# Fitting a helical minibinder to the surface of YncA

How does a small protein hold on to a surface whose nonpolar side chains lie among charged ones? On the bacterial L-amino acid N-acyltransferase YncA, the site in question mixed alanines, prolines and valines with arginine, lysine and aspartate. A binder had to cover the greasy parts without stranding the charges.

Target sequence: MSDPGPDIRPAAPADLPQVARIVAKAYGRYVALNGLVPGPMRDDYAARQAAGQLWVLDDGTVRGILVLVEGDGHLLLDNVAIDPGAQGKGYGRMLLDFAENRARQTGLPAMRLYTQEIMVENIAIYAARGYAETHRATELGLRRVYMEKRL

Starting binder, 72 residues: MKSLEEELEELYEFIEENFDEEDVKLLKEQFEKFKKEMKDKELKELIKLFKNKKFGKILLKWFLKQIKKGQQ

The two are predicted to dock like this:
């Protein structure tokens, strides 16, 4: 039976052009704000896909992306982005729920992430989901806020 | 205030100066897709990023790499 709602699935190589387009659209505004290229616009999505780390949200068209990286005792939410044209459909929440469920299914007791300080809306979103700030650091000129949620 | 078409022309000239003919074709195809998907104001801002003298070539190389891997 076909699933009438969005599907969150491993990315296929054929998805990579759309992944790159979503990343460019979603993160480009931050380059304009501070003149620094965010890590997602330097990442190698083919390598992420080949490693089994890249997921897409597909509602008939790929609308979002998620990069999950297993660490020691945690699952790193390395990147989450929604096509700006698909905002307001709850897709971001679905990807975050998927990530947390994946950590539970694989026996990892915590989620970790970091986001840029200038992305204050992201910090608030993660805090509302139970993430707590652990520390801050400046890396490659980027001021980052590190957060963790125990599952 | 430059029109979207003027901004695209400048981007395409920048691309032509920095990439070979096959890569130019692929990149132009992607920006024509953006044209169908994005509002003019948003696309103008994205174009300005990709034609930026400081980091535009690096961003275009990154973007092209992702596109090529998806077509294999």
């Amino acid at each position: 039976m076909s699933d009438p709602g969005p599907d969150i699935r491993p990315a296929a190589p054929a998805d990579l052009p759309q992944v790159a387009r979503i990343v460019a659209k979603a993160y480009g505004r931050y380059v304009a704000l501070n003149g620094l290229v965010p890590g997602p616009m330097r990442d190698d999505y083919a390598a992420r896909q080949a490693a089994g780390q890249l997921w897409v949200l597909d509602d008939g068209t790929v609308r979002g992306i998620l990069v999950l990286v297993e660490g020691d005792g945690h699952l790193l939410l390395d990147n989450v982005a929604i096509d700006p044209g698909a905002q307001g459909k709850g897709y971001g929440r679905m990807l975050l729920d998927f990530a947390e469920n994946r950590a539970r299914q694989t026996g990892l007791p915590a989620m970790r992430l970091y986001t840029q300080e200038i992305m204050v809306e992201n910090i608030a979103i993660y805090a509302a989901r139970g993430y707590a700030e652990t520390h801050r650091a400046t890396e490659l000129g980027l001021r980052r806020v590190y957060m963790e949620k125990r599952l | 205030m430059k029109s979207l078409e003027e901004e695209l022309e400048e981007l395409y000239e920048f691309i032509e100066e920095n990439f070979d003919e096959e890569d130019v074709k692929l990149l132009k195809e992607q920006f024509e897709k953006f044209k169908k998907e994005m509002k003019d104001k948003e696309l103008k801002e994205l174009i300005k990023l990709f034609k930026n003298k400081k980091f535009g070539k690096i961003l275009l190389k990154w973007f092209l790499k992702q596109i090529k891997k998806g077509q294999q």

Every structure and every verdict on binding here was computed rather than measured. A script chose the edits, applying each set to the best design so far, the incumbent. Edited positions always belong to the binder.

## Trial 1: V24I and I67L

V24, in helix 2, had no lasting contact with the target, while I67, in helix 4, lay against target P17. My guess from the prediction was that the pair weakened binding, and it was dropped.

I24 stayed clear of the target and L67 still met P17, so the contacts did not explain the loss.

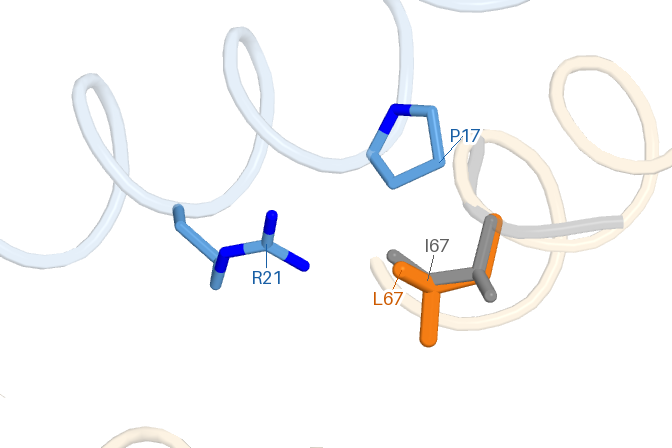
I67L beside target P17 and R21, with the old side chain gray, the new one orange and target residues blue. Here and below, any dashes link polar atoms that lie close in one sampled model; only those that persist from model to model count as bonds in the text.

## Trial 2: Q66M and G70A

In helix 4, Q66 rested on target A20 and hydrogen-bonded to the backbone of target Y45. G70 only grazed the target around P13 to P17. Under these edits the predicted interface became stronger, and the variant became the incumbent.

M66 gave up the hydrogen bond but spread across target L16, A20, D44 and Y45, and A70 settled on P17. Elsewhere, binder M38 reached target R21 and binder E42 paired with target K25, while binder Q30, K33 and F63 lost their interactions with R21, including K33's like-charge approach. Better nonpolar coverage probably helped, perhaps with alanine's preference for helices, though neither edit could take sole credit.

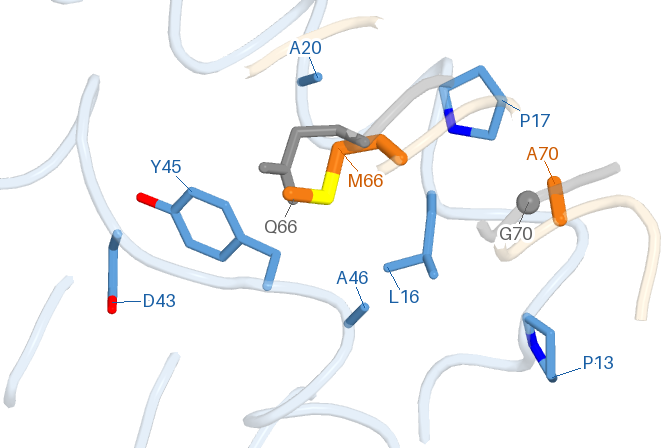
Q66M and G70A among target L16, P17, A20, Y45 and their neighbors.

## Trial 3: E37Q and F55A

E37, in helix 2, formed a salt bridge with target R21, and the loop residue F55 leaned on target V31. The variant's computed affinity seemed about the same as that of the incumbent, which stayed.

Q37 hydrogen-bonded to target Q18, A55 merely brushed V31, G35 and V37, and binder L46 left target A24. Apparently neither the bridge nor the ring was indispensable here, although one edit could have offset the other.

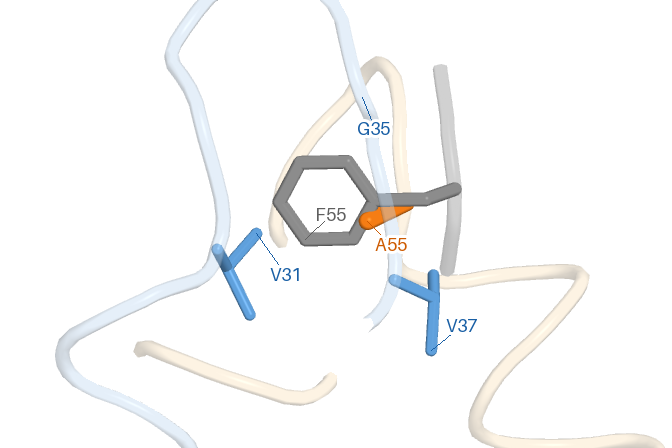
F55A facing target V31, G35 and V37.

## Trial 4: Q30M and E42V

Q30, in helix 2, touched target P17. E42, in helix 3, bridged to target K25 but also sat near the like charge of target D83. Modeling suggested that the binder lost much of its affinity, and the edits were discarded.

The variant could not be placed reliably, leaving no new contacts to interpret. Removing the partner of K25 was a plausible cause, but Q30M might equally have contributed.

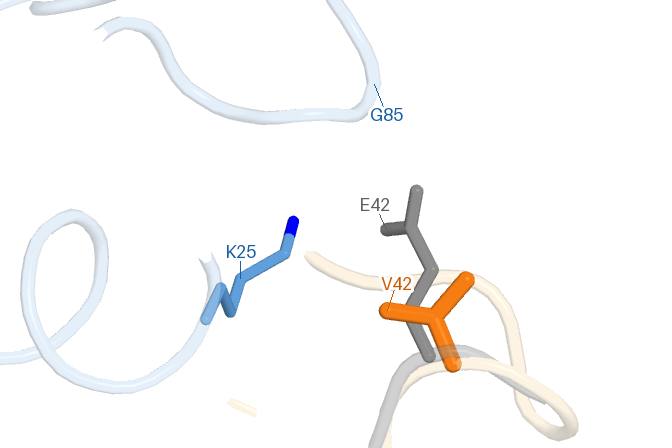
E42V near target K25 and G85, with the variant laid onto the earlier design's pose.

## Trial 5: F34S and A70H

F34, in helix 2, lay against target R21, and A70 against target P17. With these edits the binder was predicted to bind far less avidly, so the incumbent stood.

S34 scarcely reached R21, and H70 found no stable partner. Binder M38 also left R21, while binder Q30 and F63 regained it. An aromatic ring can shelter an arginine's long side chain as serine cannot, so I suspected that loss, along with the uncovering of P17.

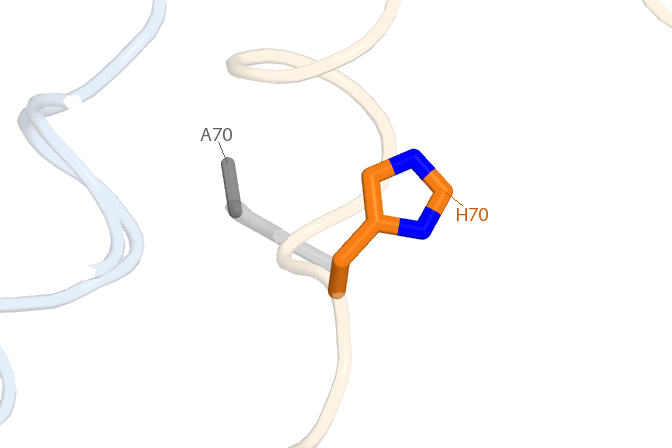
A70H, with the old binder laid onto the new pose and no target residue near enough to draw.

## Trial 6: M38W and L59M

The loop residue M38 spanned target R21 and K25, while L59, in helix 4, touched target M41. Per the model, binding moved sharply downward, and neither edit was kept.

M59 still met M41, but W38 contacted only R21. A flexible methionine may have fitted between the two basic side chains better than a rigid ring, though L59M could have shared the blame.

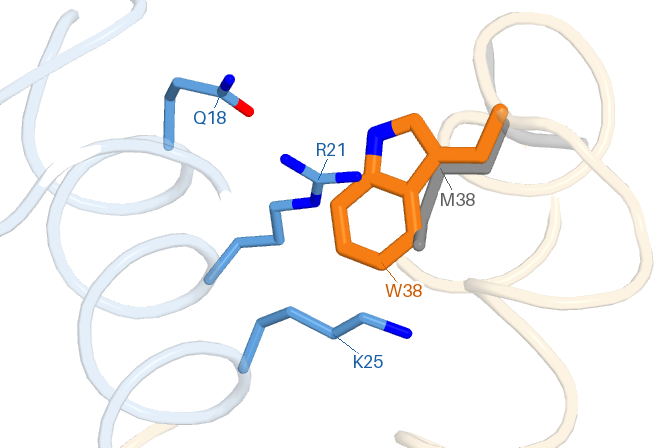
M38W alongside target Q18, R21 and K25.

## Trial 7: L46V and W62Y

L46, in helix 3, covered target A24. W62, in helix 4, nestled among target A20, V23, M41, R42 and Y45 and hydrogen-bonded to the backbone of D43. My reading of the prediction was that these edits greatly weakened binding, and they were rejected.

No trustworthy arrangement of the complex emerged. Tyrosine reproduces neither the breadth of an indole nor its NH donor, and valine has less reach than leucine, so either could have undermined the fit.

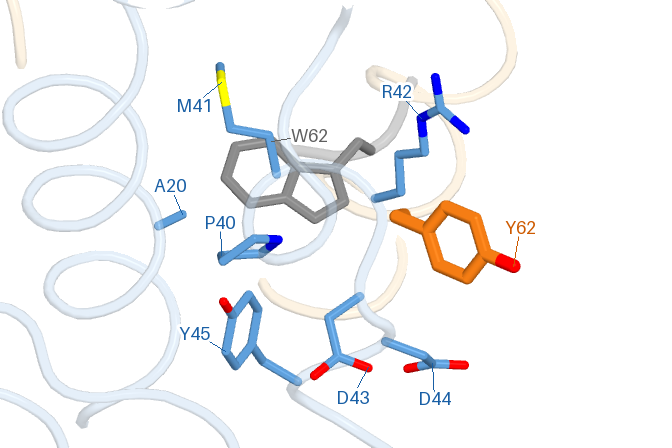
W62Y amid target A20, M41, R42, D43, Y45 and nearby residues.

## Trial 8: M66Q and K69N

M66 lay across target L16, A20, D44 and Y45, and K69, also in helix 4, touched target L16 and A46. Under these edits the modeled interface became much weaker, leaving the incumbent in place.

Q66 recovered its hydrogen bond to the Y45 backbone and kept A20, while N69 retained only A46. Neither reached L16. Together with trial 2, this suggested that nonpolar cover over L16 was worth more than that hydrogen bond.

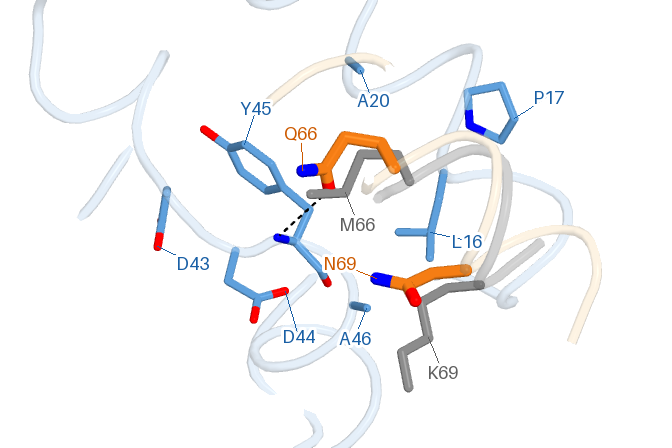
M66Q and K69N near target L16, A20, Y45 and A46.

## Trial 9: F34W and L49V

F34 rested on target R21, and L49, in helix 3, touched target G28, V31 and M41. The variant's predicted affinity appeared higher, and it became the incumbent.

W34 stayed on R21, while V49 kept only G28. Binder L46 gained target K25, and binder F55 gained target G35. The broader ring may have covered the arginine better, consistent with trial 5, or the smaller valine may have let its neighbors settle closer.

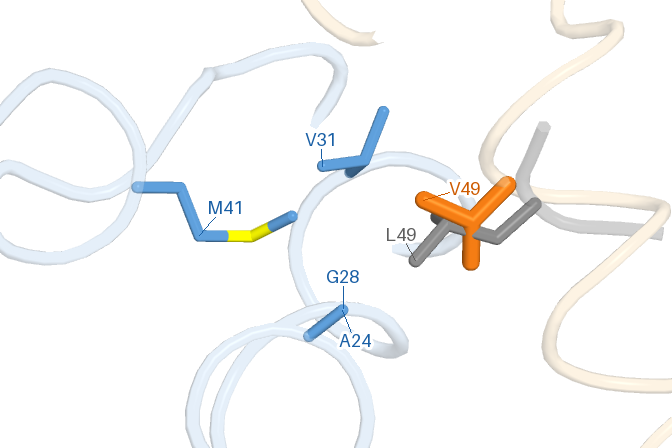
L49V opposite target A24, G28, V31 and M41.

## Trial 10: I58Q and F63L

Both positions lay in helix 4, where I58 had no persistent target contact and F63 touched target P17 and A20. Modeling suggested that the binder gained affinity, and both edits were carried forward.

Q58 only skimmed target V37 and R42, L63 hardly reached A20, and binder L46 lost target K25. These contacts did not account for the gain. Glutamine might have suited a partly exposed position better, but that was conjecture.

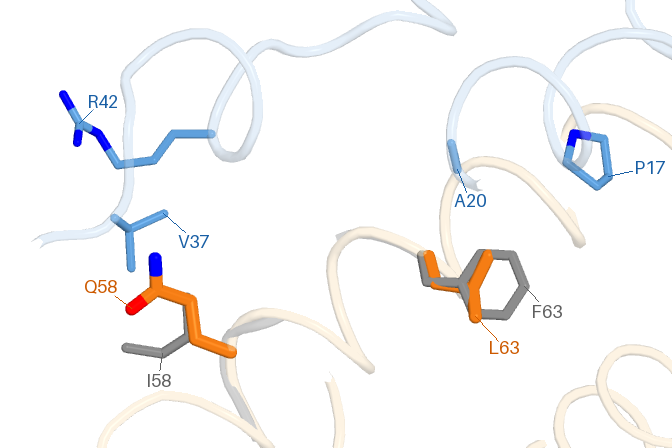
F63L and I58Q with target P17, A20, V37 and R42.

## Trial 11: L46S and L63V

L46 sat on target A24, and L63 lightly touched target A20. With this pair, the model indicated, the binder might well bind far less avidly, so it was set aside.

V63 still grazed A20, but S46 traded A24 for contact and a hydrogen bond with target R21. Binder W34 picked up target P17 and Q18, binder E42 switched from target K25 to target R63, and both the E37 bridge and V49's contact with target G28 disappeared. The interface seemed to have shifted. As in trial 7, shortening L46 was a suspect, though it was never tested alone.

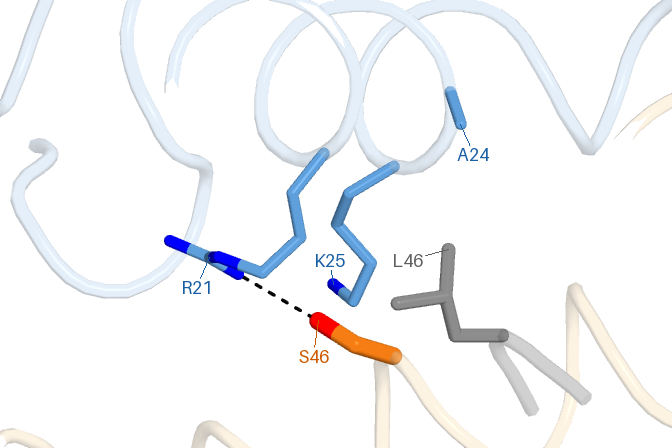
L46S next to target R21, A24 and K25.

## Trial 12: F55S and W62I

F55 covered target V31, G35 and V37. W62 occupied its niche among target A20, V23, M41, R42 and Y45, hydrogen-bonding to the backbones of M41 and D43. Per the model, binding moved downward, and the incumbent remained.

S55 made only glancing contact with V31 and V37, while I62 kept just R42 and could donate no side-chain hydrogen bond. Since a small residue at 55 had been tolerated in trial 3, losing the indole seemed the likelier cause.

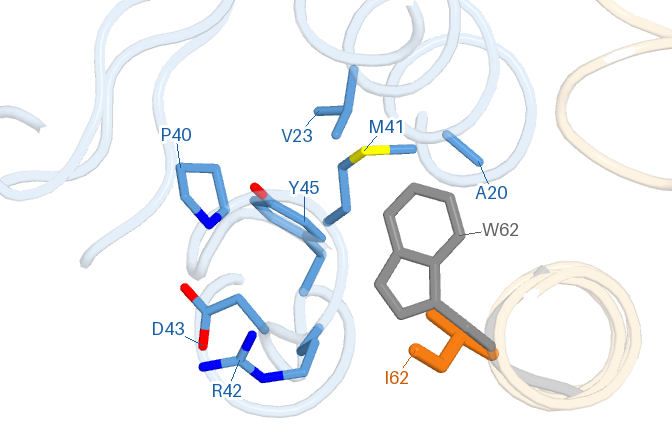
W62I surrounded by target A20, V23, M41, R42, D43 and Y45.

## Trial 13: E37Q and K41P

E37 paired with target R21, whereas binder K41, in helix 3, had no regular partner on the target. My guess from the model was that these edits left binding essentially unchanged, and they were not adopted.

Q37 hydrogen-bonded to R21, and P41 stayed out of the interface. A neutral polar group apparently served about as well as the charge, echoing trial 3. Proline was probably tolerated because it sat at the start of the helix.

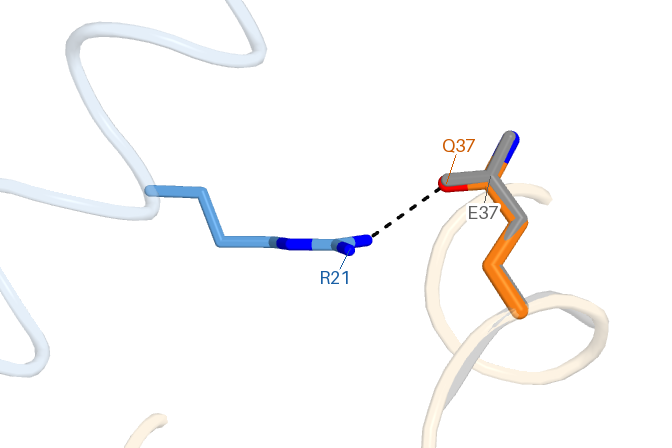
E37Q beside target R21.

## Trial 14: F50L and F55I

F50, in helix 3, touched target A24, and F55 lay over target V31, G35 and V37. Under these edits the computed interface became weaker, and both phenylalanines stayed.

L50 no longer held A24, while I55 kept the two valines but missed G35. Given the earlier tolerance of alanine at 55, I leaned toward blaming position 50, where leucine seemed too short to reach the target's small side chain.

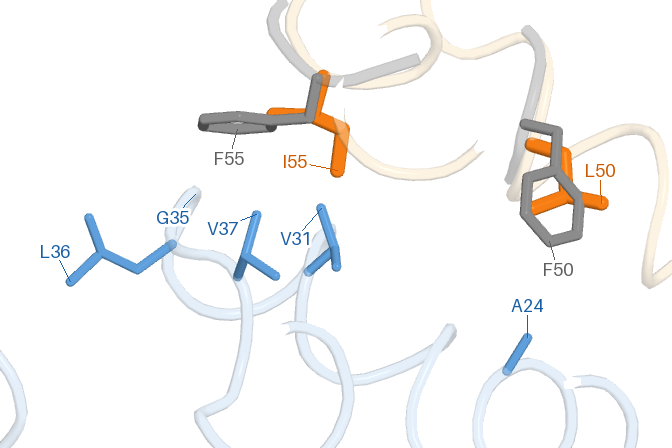
F55I and F50L near target A24, V31, G35 and V37.

## Trial 15: M38F and F55M

M38 touched target R21 and K25, and F55 again covered target V31, G35 and V37. The variant's predicted affinity seemed far lower, and it was not retained.

M55 held only V37. F38 kept R21 but lost K25, just as tryptophan had, and binder E37 lost its bridge to R21. That recurrence suggested a ring fitted poorly at 38, although both trials carried a second edit.

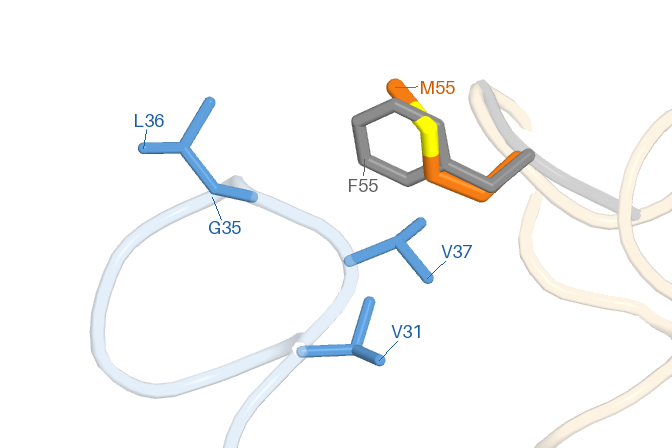
F55M against target V31, G35, L36 and V37.

## Trial 16: M1Q and A70F

M1, at the binder's amino terminus, had no sustained target contact, while A70 touched target A14 and P17. Modeling suggested that the binder lost affinity, and the incumbent was kept.

Q1 remained uninvolved, and F70 added target P13 to the existing contacts. Extra contact thus brought no predicted benefit. Recalling histidine in trial 5, I inferred that bulk might sit awkwardly here, though the contacts did not show why.

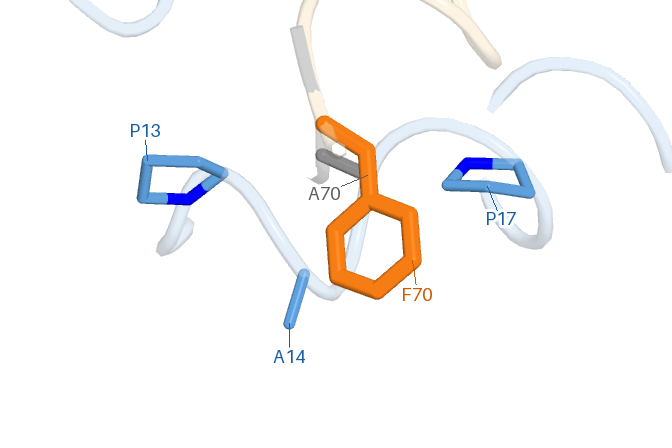
A70F by target P13, A14 and P17.

## The resulting design and what YncA favors

The best design overall came from trial 10 and carried F34W, L49V, I58Q, F63L, Q66M and G70A. It was predicted to bind far better than the starting design, with a confidently modeled interface.

Final sequence: MKSLEEELEELYEFIEENFDEEDVKLLKEQFEKWKKEMKDKELKELIKVFKNKKFGKQLLKWLLKMIKKAQQ

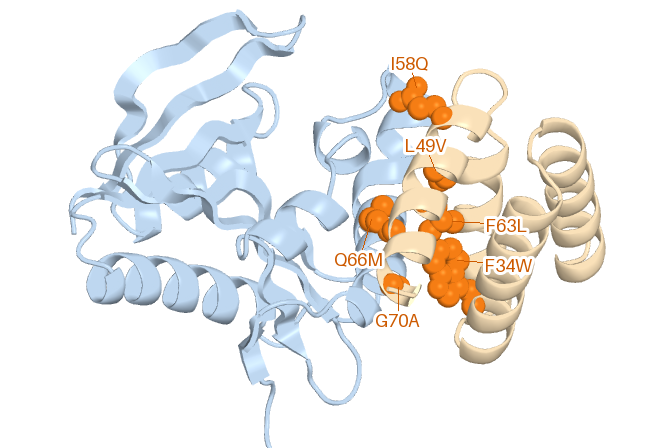
The whole final complex, with the target pale blue, the binder pale orange and side chains that differ from the start as orange spheres.

Because the edits came in pairs, individual preferences remained inferences. In helix 4, the predictions favored tryptophan at 62, filling the niche around target A20, V23, M41, R42 and Y45 while hydrogen-bonding to backbone. They favored methionine at 66 and the long side chain of K69 over target L16, and a small alanine at 70 against P17. Binder L59 on target M41 and a salt bridge from binder K65 to target D44 completed that side.

Around target R21 and K25, the predictions favored a broad aromatic at 34, flexible methionine at 38 and glutamate at 42, while 37 accepted glutamate or glutamine. Target A24 was best covered by binder L46 and F50, with a compact valine at 49 facing G28. Phenylalanine at 55 was never bettered but seemed less essential.

The changes to avoid, by these predictions, were replacing W62, shortening 46 or 50, putting rings at 38 or 70, and trading nonpolar cover at 34, 66 or 69 for shorter polar side chains.